The site on this Selenomonadaceae toxin, a member of the RelE/ParE family from type II toxin-antitoxin systems, poses a mixed chemical problem. Its largely helical surface sets aliphatic side chains among lysines, arginines and acids, so a binder has to cover the hydrocarbon while leaving the charges paired or in water. All structures and changes in binding described here come from computation, not experiment.

Target sequence: MNYSVKLADTAKQDLREIAIRIAQKAKDIEVAKKFVLELREECKELASLPDRGAFPKDRILRSSGYRYIVYKEYIIFYLIDNERHIVNIMSIFNAKKDYFRVMRKYI

Starting minibinder, 69 residues: MRRFFVIDLNDFSVIDVEASDDPREVARLLGVPSAEPYFKDPKDGLAFLFRYVDEDGEVRFLLILRSPA

In silico complex, binder last:
Amino acid sequence: MNYSVKLADTAKQDLREIAIRIAQKAKDIEVAKKFVLELREECKELASLPDRGAFPKDRILRSSGYRYIVYKEYIIFYLIDNERHIVNIMSIFNAKKDYFRVMRKYI
Amino acid sequence: MRRFFVIDLNDFSVIDVEASDDPREVARLLGVPSAEPYFKDPKDGLAFLFRYVDEDGEVRFLLILRSPA
């Protein structure tokens, strides 16, 4: 069974900010393109295996039902809607930054 | 001609486009009805965000990155 993988509004904002920052730092939109395509491939596996992600150690996120996958230094948090067969990507953030500071915008 | 990288933020789809200097032309080619970006990066002209309502009434976002000249 395949789920639809969708970006929540918060994750859309995260992706926008990351793609722009990568393109600015590299001075090359091809670097941002490569990142987005690779991230999409990682998220695509959730369509057929939505339960593959790990549970976070943070108690609030875990009790809310969050799972995550990792791509490079980025952590992708998602929720599964089994009734609608949707994987909702809720946030994408850089694990090298202040982990709790970034994550609090979703609690 | 400039290179553009277009990300549909609703479904992750990605398109490379070559067009003139104007991201509005790119947006129109992709079926976006609005003529003006919802947000643009004023510093470098690198990023343009278009917001529109699709045929089903859903709000959609298209992020367009424009390569330097």
């Amino acid at each position: 069974m395949n789920y639809s993988v969708k970006l929540a509004d918060t994750a859309k904002q995260d992706l926008r900010e990351i793609a722009i920052r990568i393109a600015q730092k590299a001075k090359d939109i091809e670097v941002a393109k490569k990142f987005v395509l690779e991230l999409r491939e990682e998220c695509k596996e959730l369509a057929s295996l939505p339960d593959r992600g790990a549970f976070p150690k943070d108690r609030i996120l875990r009790s809310s039902g969050y799972r995550y996958i990792v791509y490079k230094e980025y952590i992708i948090f998602y929720l599964i809607d089994n009734e609608r067969h949707i994987v909702n990507i809720m946030s994408i953030f850089n694990a090298k930054k202040d982990y709790f500071r970034v994550m609090r915008k979703y609690i | 001609m400039r290179r553009f990288f277009v990300i549909d933020l609703n479904d992750f789809s990605v398109i490379d486009v070559e067009a003139s200097d104007d991201p509005r032309e790119v947006a129109r080619l992709l079926g976006v009805p609005s003529a003006e970006p919802y947000f643009k990066d004023p510093k470098d002209g690198l990023a343009f965000l278009f917001r529109y309502v699709d045929e089903d009434g859903e709000v959609r976002f298209l992020l367009i990155l424009r390569s330097p000249a």

The binder meets the helices with β-strands and loops. Each trial mutates the current lead, which at first is the starting design.

In a word, the prediction for serine 13 to threonine is neutral. Both side chains only graze the target's Arg40 from strand 2, so the added methyl seems to have little to do. Elsewhere, binder Leu49 gains contact with target Arg16, and binder Asn10 loses target Lys12. Serine stays.

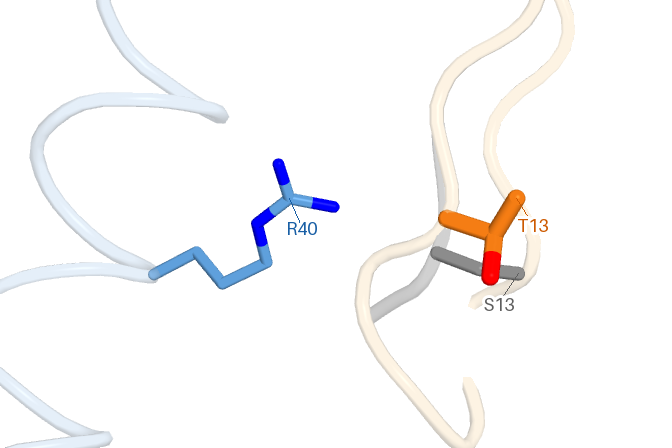
Serine 13 to threonine beside target Arg40, with the old side chain gray, the new one orange and the target blue. Here and below, any dashes link polar atoms that lie close in one sampled model; a bond that most other predictions lack is treated as absent in the text.

The binder carrying leucine 63 to isoleucine is predicted to underperform the current lead. Leu63, on strand 5, rests against the target's Arg16, whereas the variant cannot be placed reliably. Moving the branch nearer the backbone may spoil that fit, and leucine is kept.

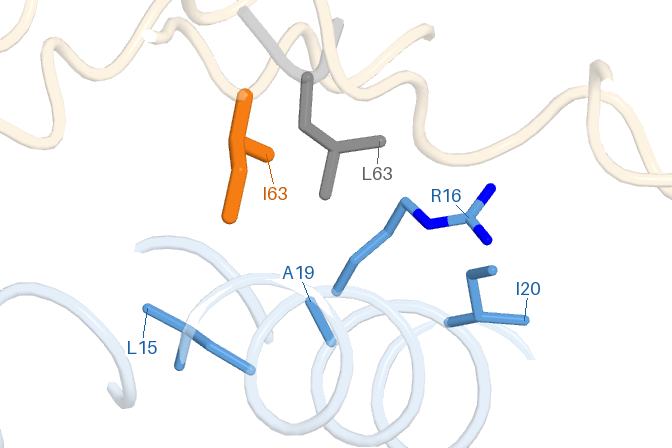
Leucine 63 to isoleucine, with target Leu15, Arg16, Ala19 and Ile20.

Versus the current lead, asparagine 10 to phenylalanine is expected to bind worse. The loop asparagine lies against the target's Lys12, and the variant's binding geometry is uncertain. A large nonpolar ring may be a poorer neighbor for the charged lysine than a small amide.

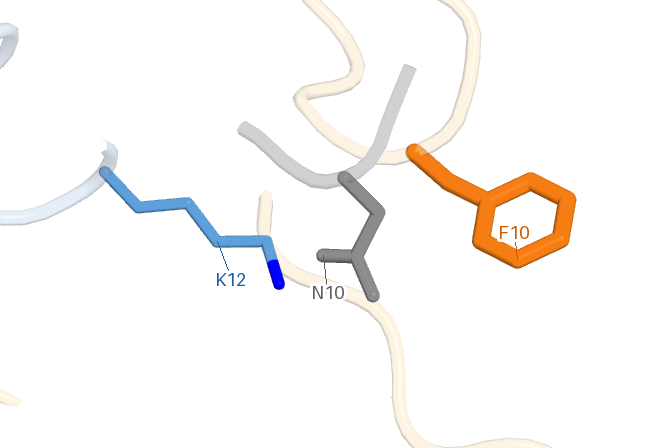
Asparagine 10 to phenylalanine, with target Lys12.

Per the model, alanine 47 to isoleucine probably impairs recognition severely. The alanine's methyl, on strand 4, meets the target's Ile20. No dependable arrangement emerges for the variant, but a likely explanation is that the larger side chain has no room.

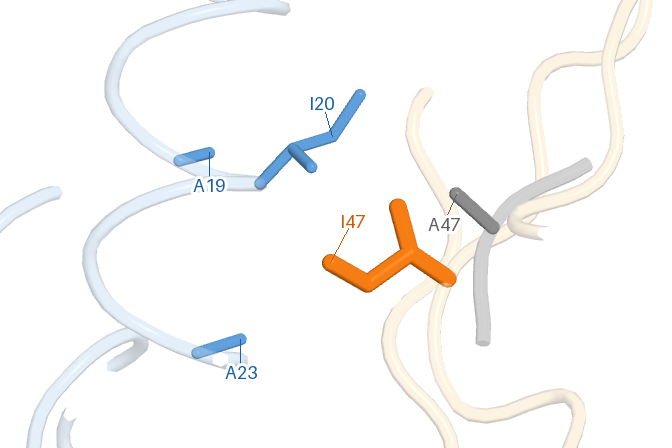
Alanine 47 to isoleucine, with target Ala19, Ile20 and Ala23.

Introducing leucine 65 to isoleucine is predicted to lower binding. Leu65 makes a hydrophobic contact from strand 5 to the target's Ile29, and the isoleucine's contacts remain unresolved. Because the two residues are isomers, the loss points to shape.

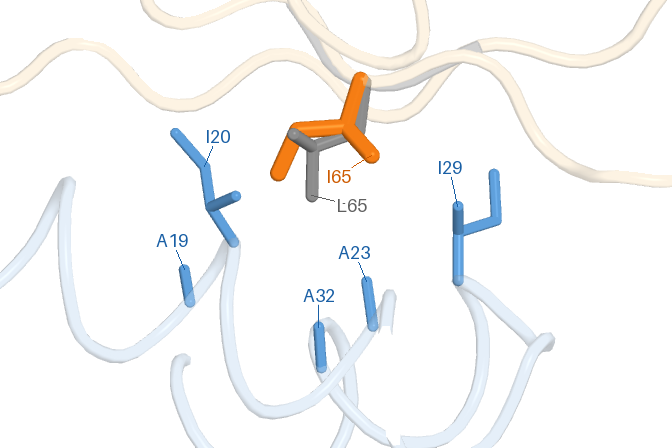
Leucine 65 to isoleucine, overlaid on the earlier design's pose, with target Ala19, Ile20, Ala23, Ile29 and Ala32.

Summed up briefly, the forecast for leucine 65 to glutamate is far worse. This variant also lacks a trustworthy placement. Pressing a carboxylate against the target's Ile29 would strip it of water without compensation, which could explain why it fares worse than isoleucine. Leucine remains.

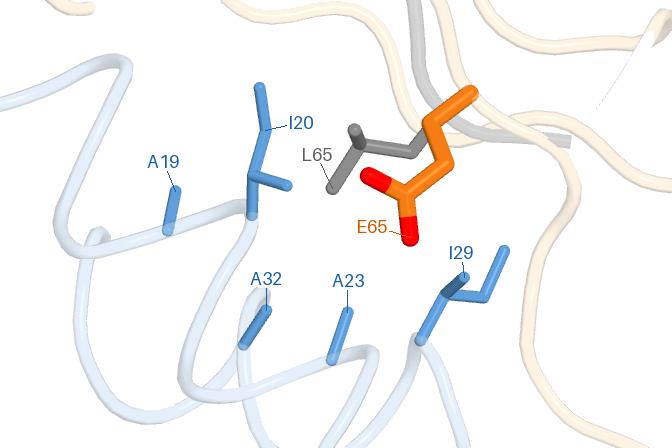
Leucine 65 to glutamate, overlaid on the earlier design's pose, with target Ala19, Ile20, Ala23, Ile29 and Ala32.

With arginine 3 to lysine, the binder roughly matches the current lead in modelled binding. Arg3, on strand 1, forms a salt bridge with the target's Glu30, while lysine merely brushes that residue and neighboring Ile29. Binder Leu49 again picks up target Arg16. The bridge seems dispensable, at least while a positive charge remains, but the mutation is not adopted.

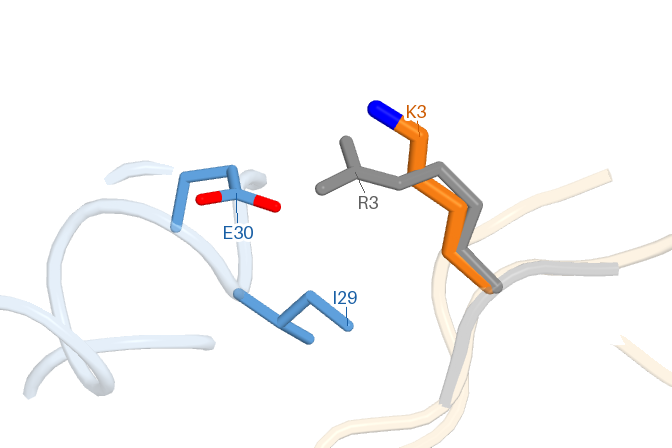
Arginine 3 to lysine, with target Ile29 and Glu30.

Compared with the current lead, phenylalanine 4 to aspartate gives weaker predicted binding. Phe4, on strand 1, hardly reaches the target's Ile29, and the variant's position is unclear, so contacts do not explain the loss. Aspartate is a poor strand former and may unsettle the binder itself.

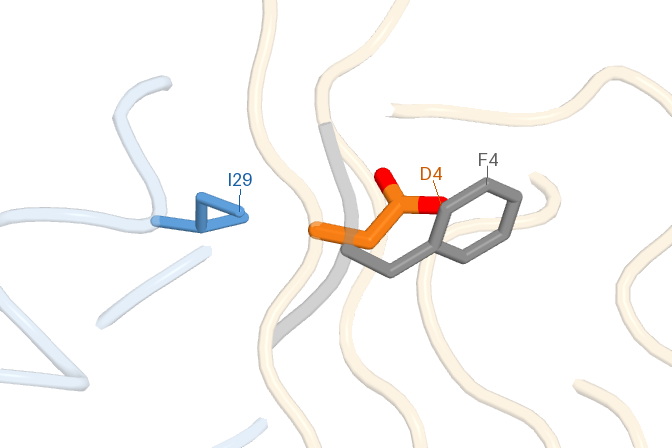
Phenylalanine 4 to aspartate, with target Ile29.

According to the model, aspartate 41 to phenylalanine probably leaves recognition intact. This loop position trades a hydrogen bond to the target's Gln24 for packing against its Ile20, and binder Leu49 meets target Arg16. The polar and nonpolar contacts appear to be worth about the same. Aspartate is retained.

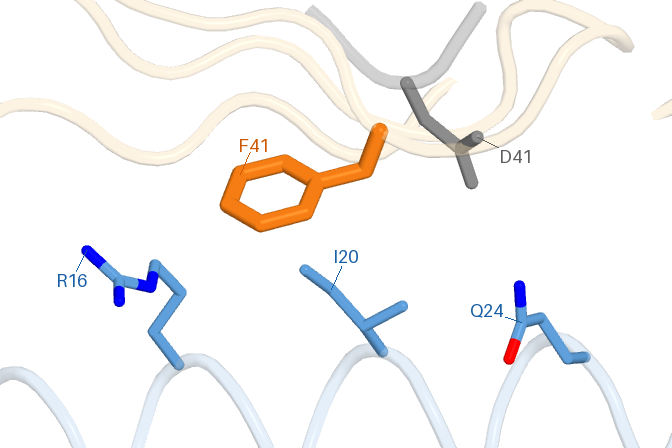
Aspartate 41 to phenylalanine, with target Arg16, Ile20 and Gln24.

Introducing arginine 66 to phenylalanine is expected to reduce binding. Arg66, on strand 5, has only a glancing contact with the target's Ile29, and the variant yields no convincing complex. The contacts leave this result unexplained.

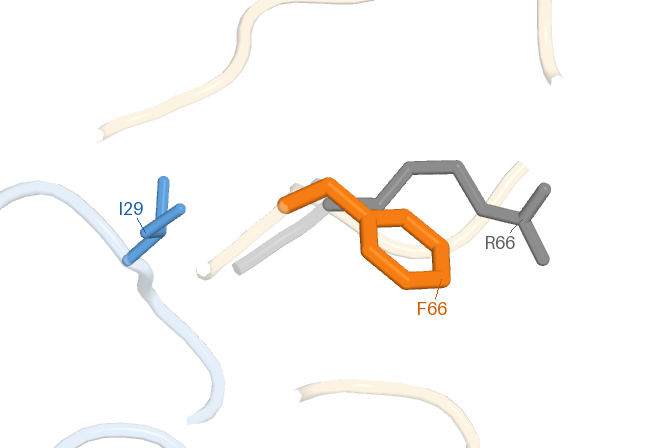
Arginine 66 to phenylalanine, with target Ile29.

The one-word prediction for arginine 3 to proline is worse. Proline cannot form the salt bridge to the target's Glu30, and where the variant sits is uncertain. Unlike lysine, it removes both the positive charge and a backbone NH from strand 1, and either could matter.

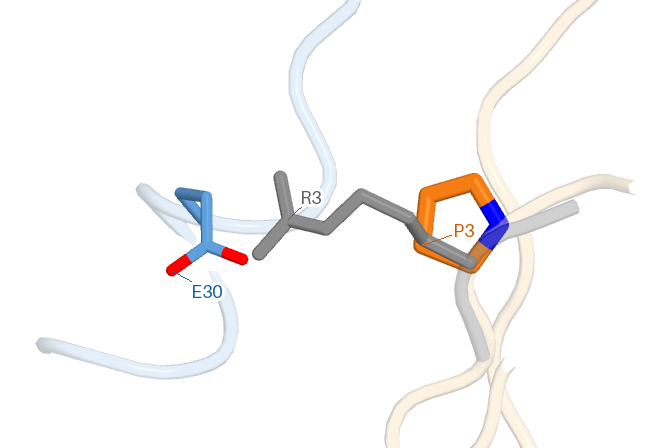
Arginine 3 to proline, with target Glu30.

A binder bearing serine 67 to arginine falls short of the current lead in computed binding. The small loop serine tucks against the target's Ile29, while arginine has no well-defined placement. A long, charged side chain may be hard to accommodate against that nonpolar residue.

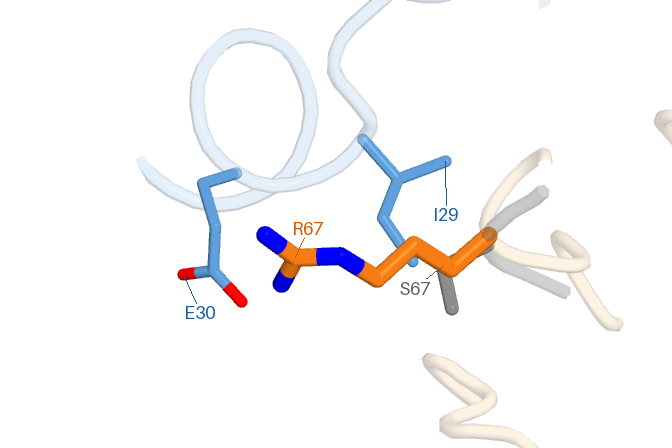
Serine 67 to arginine, with target Ile29 and Glu30.

Against the current lead, arginine 3 to tryptophan is predicted to bind worse. The salt bridge to target Glu30 disappears, and the indole finds no lasting partner. Binder Asp16 also stops packing against target Lys33, although it escapes the like charge of Glu30. Together with lysine and proline, this suggests that binder position 3 prefers a cation.

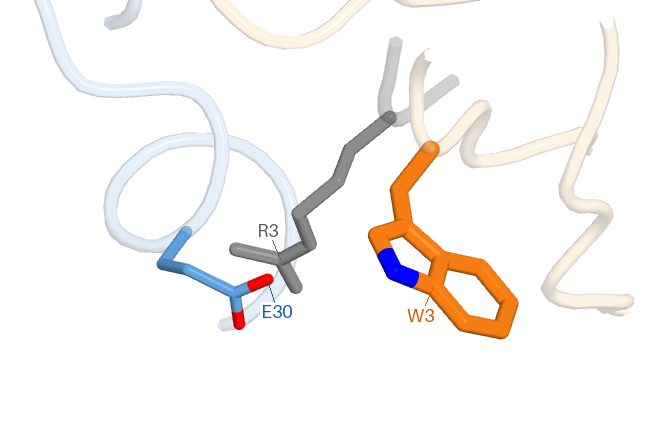
Arginine 3 to tryptophan, with target Glu30.

Per the model, serine 13 to proline probably does great harm to recognition. Serine only skims the target's Arg40, and the variant cannot be positioned with confidence. Since threonine is tolerated, the likely cause is that proline distorts strand 2, between the binder's contact residues Phe12 and Val14. The starting design is still the current lead.

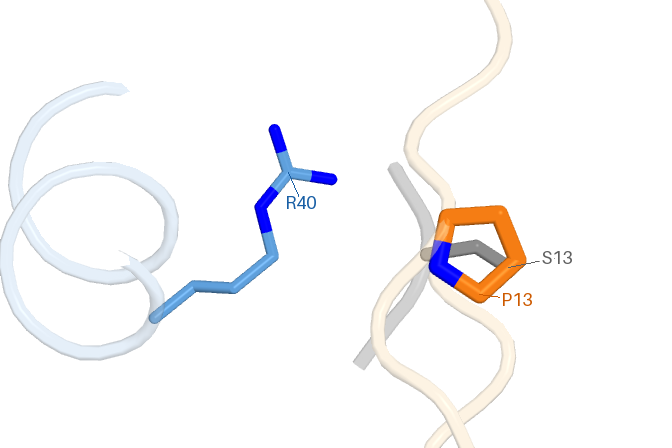
Serine 13 to proline, with target Arg40.

Introducing phenylalanine 61 to tyrosine is predicted to raise binding. On strand 5, phenylalanine scarcely reaches the target's Lys12, whereas tyrosine settles against it. The hydroxyl plausibly suits the ring to a charged neighbor. Binder Leu49 also gains target Arg16, but that happens in neutral trials too and is unlikely to explain the gain alone. This variant becomes the current lead.

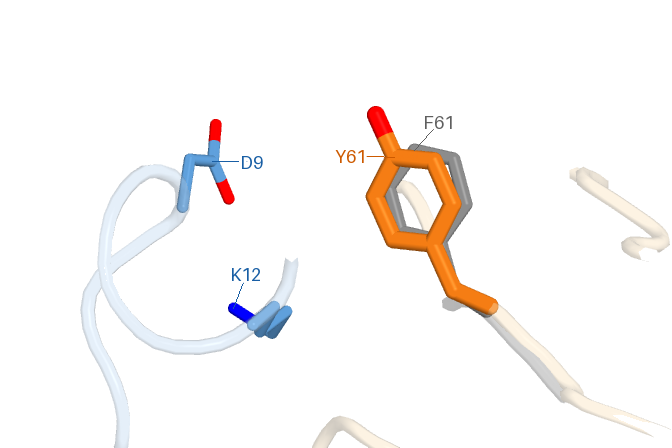
Phenylalanine 61 to tyrosine, with target Asp9 and Lys12.

In short, the prediction for phenylalanine 12 to methionine, added to the Tyr61 lead, is far better. From strand 2, Phe12 contacts a largely hydrophobic patch formed by the target's Leu7, Leu15, Val36, Leu39, Arg40 and Cys43. Methionine keeps all of these but Val36, and the backbone hydrogen bond to Arg40 passes from binder position 12 to Asp11. Farther away, binder Phe5 gains target Ile29 and Glu30, and binder Asp16 no longer sits near that glutamate's like charge. A flexible thioether may fit the patch better than a rigid ring, letting the sheet settle differently. The mutation is carried forward.

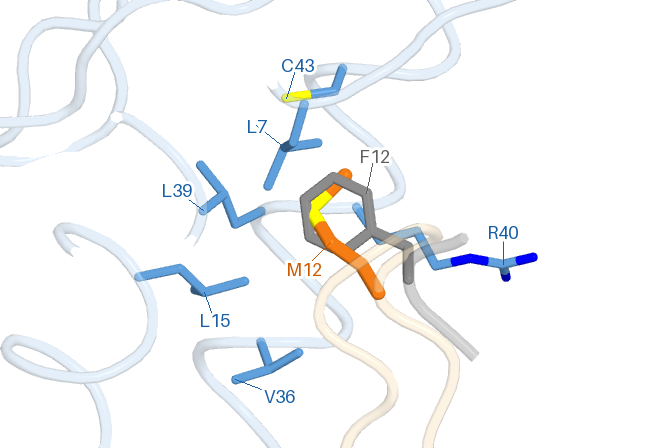
Phenylalanine 12 to methionine, with target Leu7, Leu15, Val36, Leu39, Arg40 and Cys43.

The binder carrying phenylalanine 5 to valine is predicted to outperform the current lead. On strand 1, valine keeps the ring's contacts with the target's Ile29 and Lys33 but gives up Glu30. Binder Asp16 now leans on target Lys33, though it also returns to the vicinity of Glu30. A compact, strand-favoring side chain may let the sheet lie more snugly, outweighing that repulsion. Valine is kept.

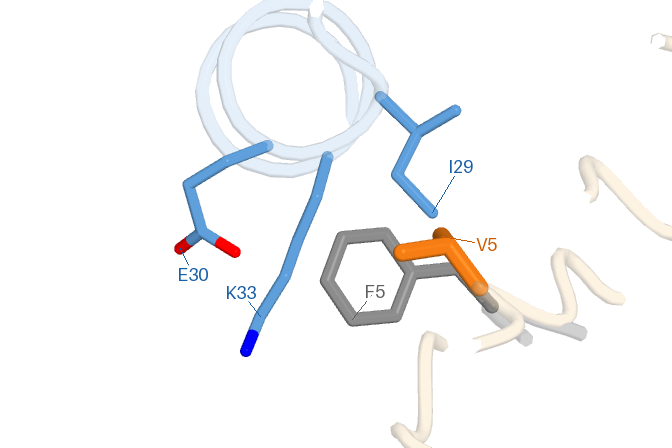
Phenylalanine 5 to valine, with target Ile29, Glu30 and Lys33.

The best design overall combines Val5, Met12 and Tyr61. It is predicted to bind far better than the start, and its interface is modelled with confidence.

Final sequence: MRRFVVIDLNDMSVIDVEASDDPREVARLLGVPSAEPYFKDPKDGLAFLFRYVDEDGEVRYLLILRSPA

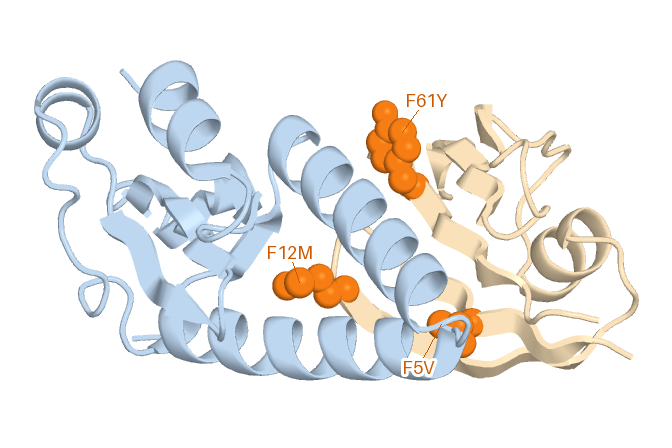
The whole final complex, with the target pale blue, the binder pale orange and the side chains that differ from the start as orange spheres.

Against this target, the predictions favor hydrophobic side chains matched in shape to the surface. Flexible methionine at binder position 12 suits the patch around target Leu7, Leu15, Leu39 and Cys43, and compact valine at 5 suits target Ile29 and Lys33. Alanine at 47 and leucines at 63 and 65 cover target Arg16, Ile20 and Ile29. The binder's Ile7, Leu9, Val14 and Leu46 extend this packing, though no trial tests them.

Around the charged residues, the predictions favor tyrosine at binder position 61 and asparagine at 10 beside target Lys12, and a cation at 3 near target Glu30. Binder Asp16, also untested, pairs with target Lys33, while position 41 accepts either aspartate or phenylalanine. The binder changes to avoid are proline at 3 or 13, isoleucine at 47, 63 or 65, an acid at 4 or 65, a large aromatic at 3, 10 or 66, and arginine at 67.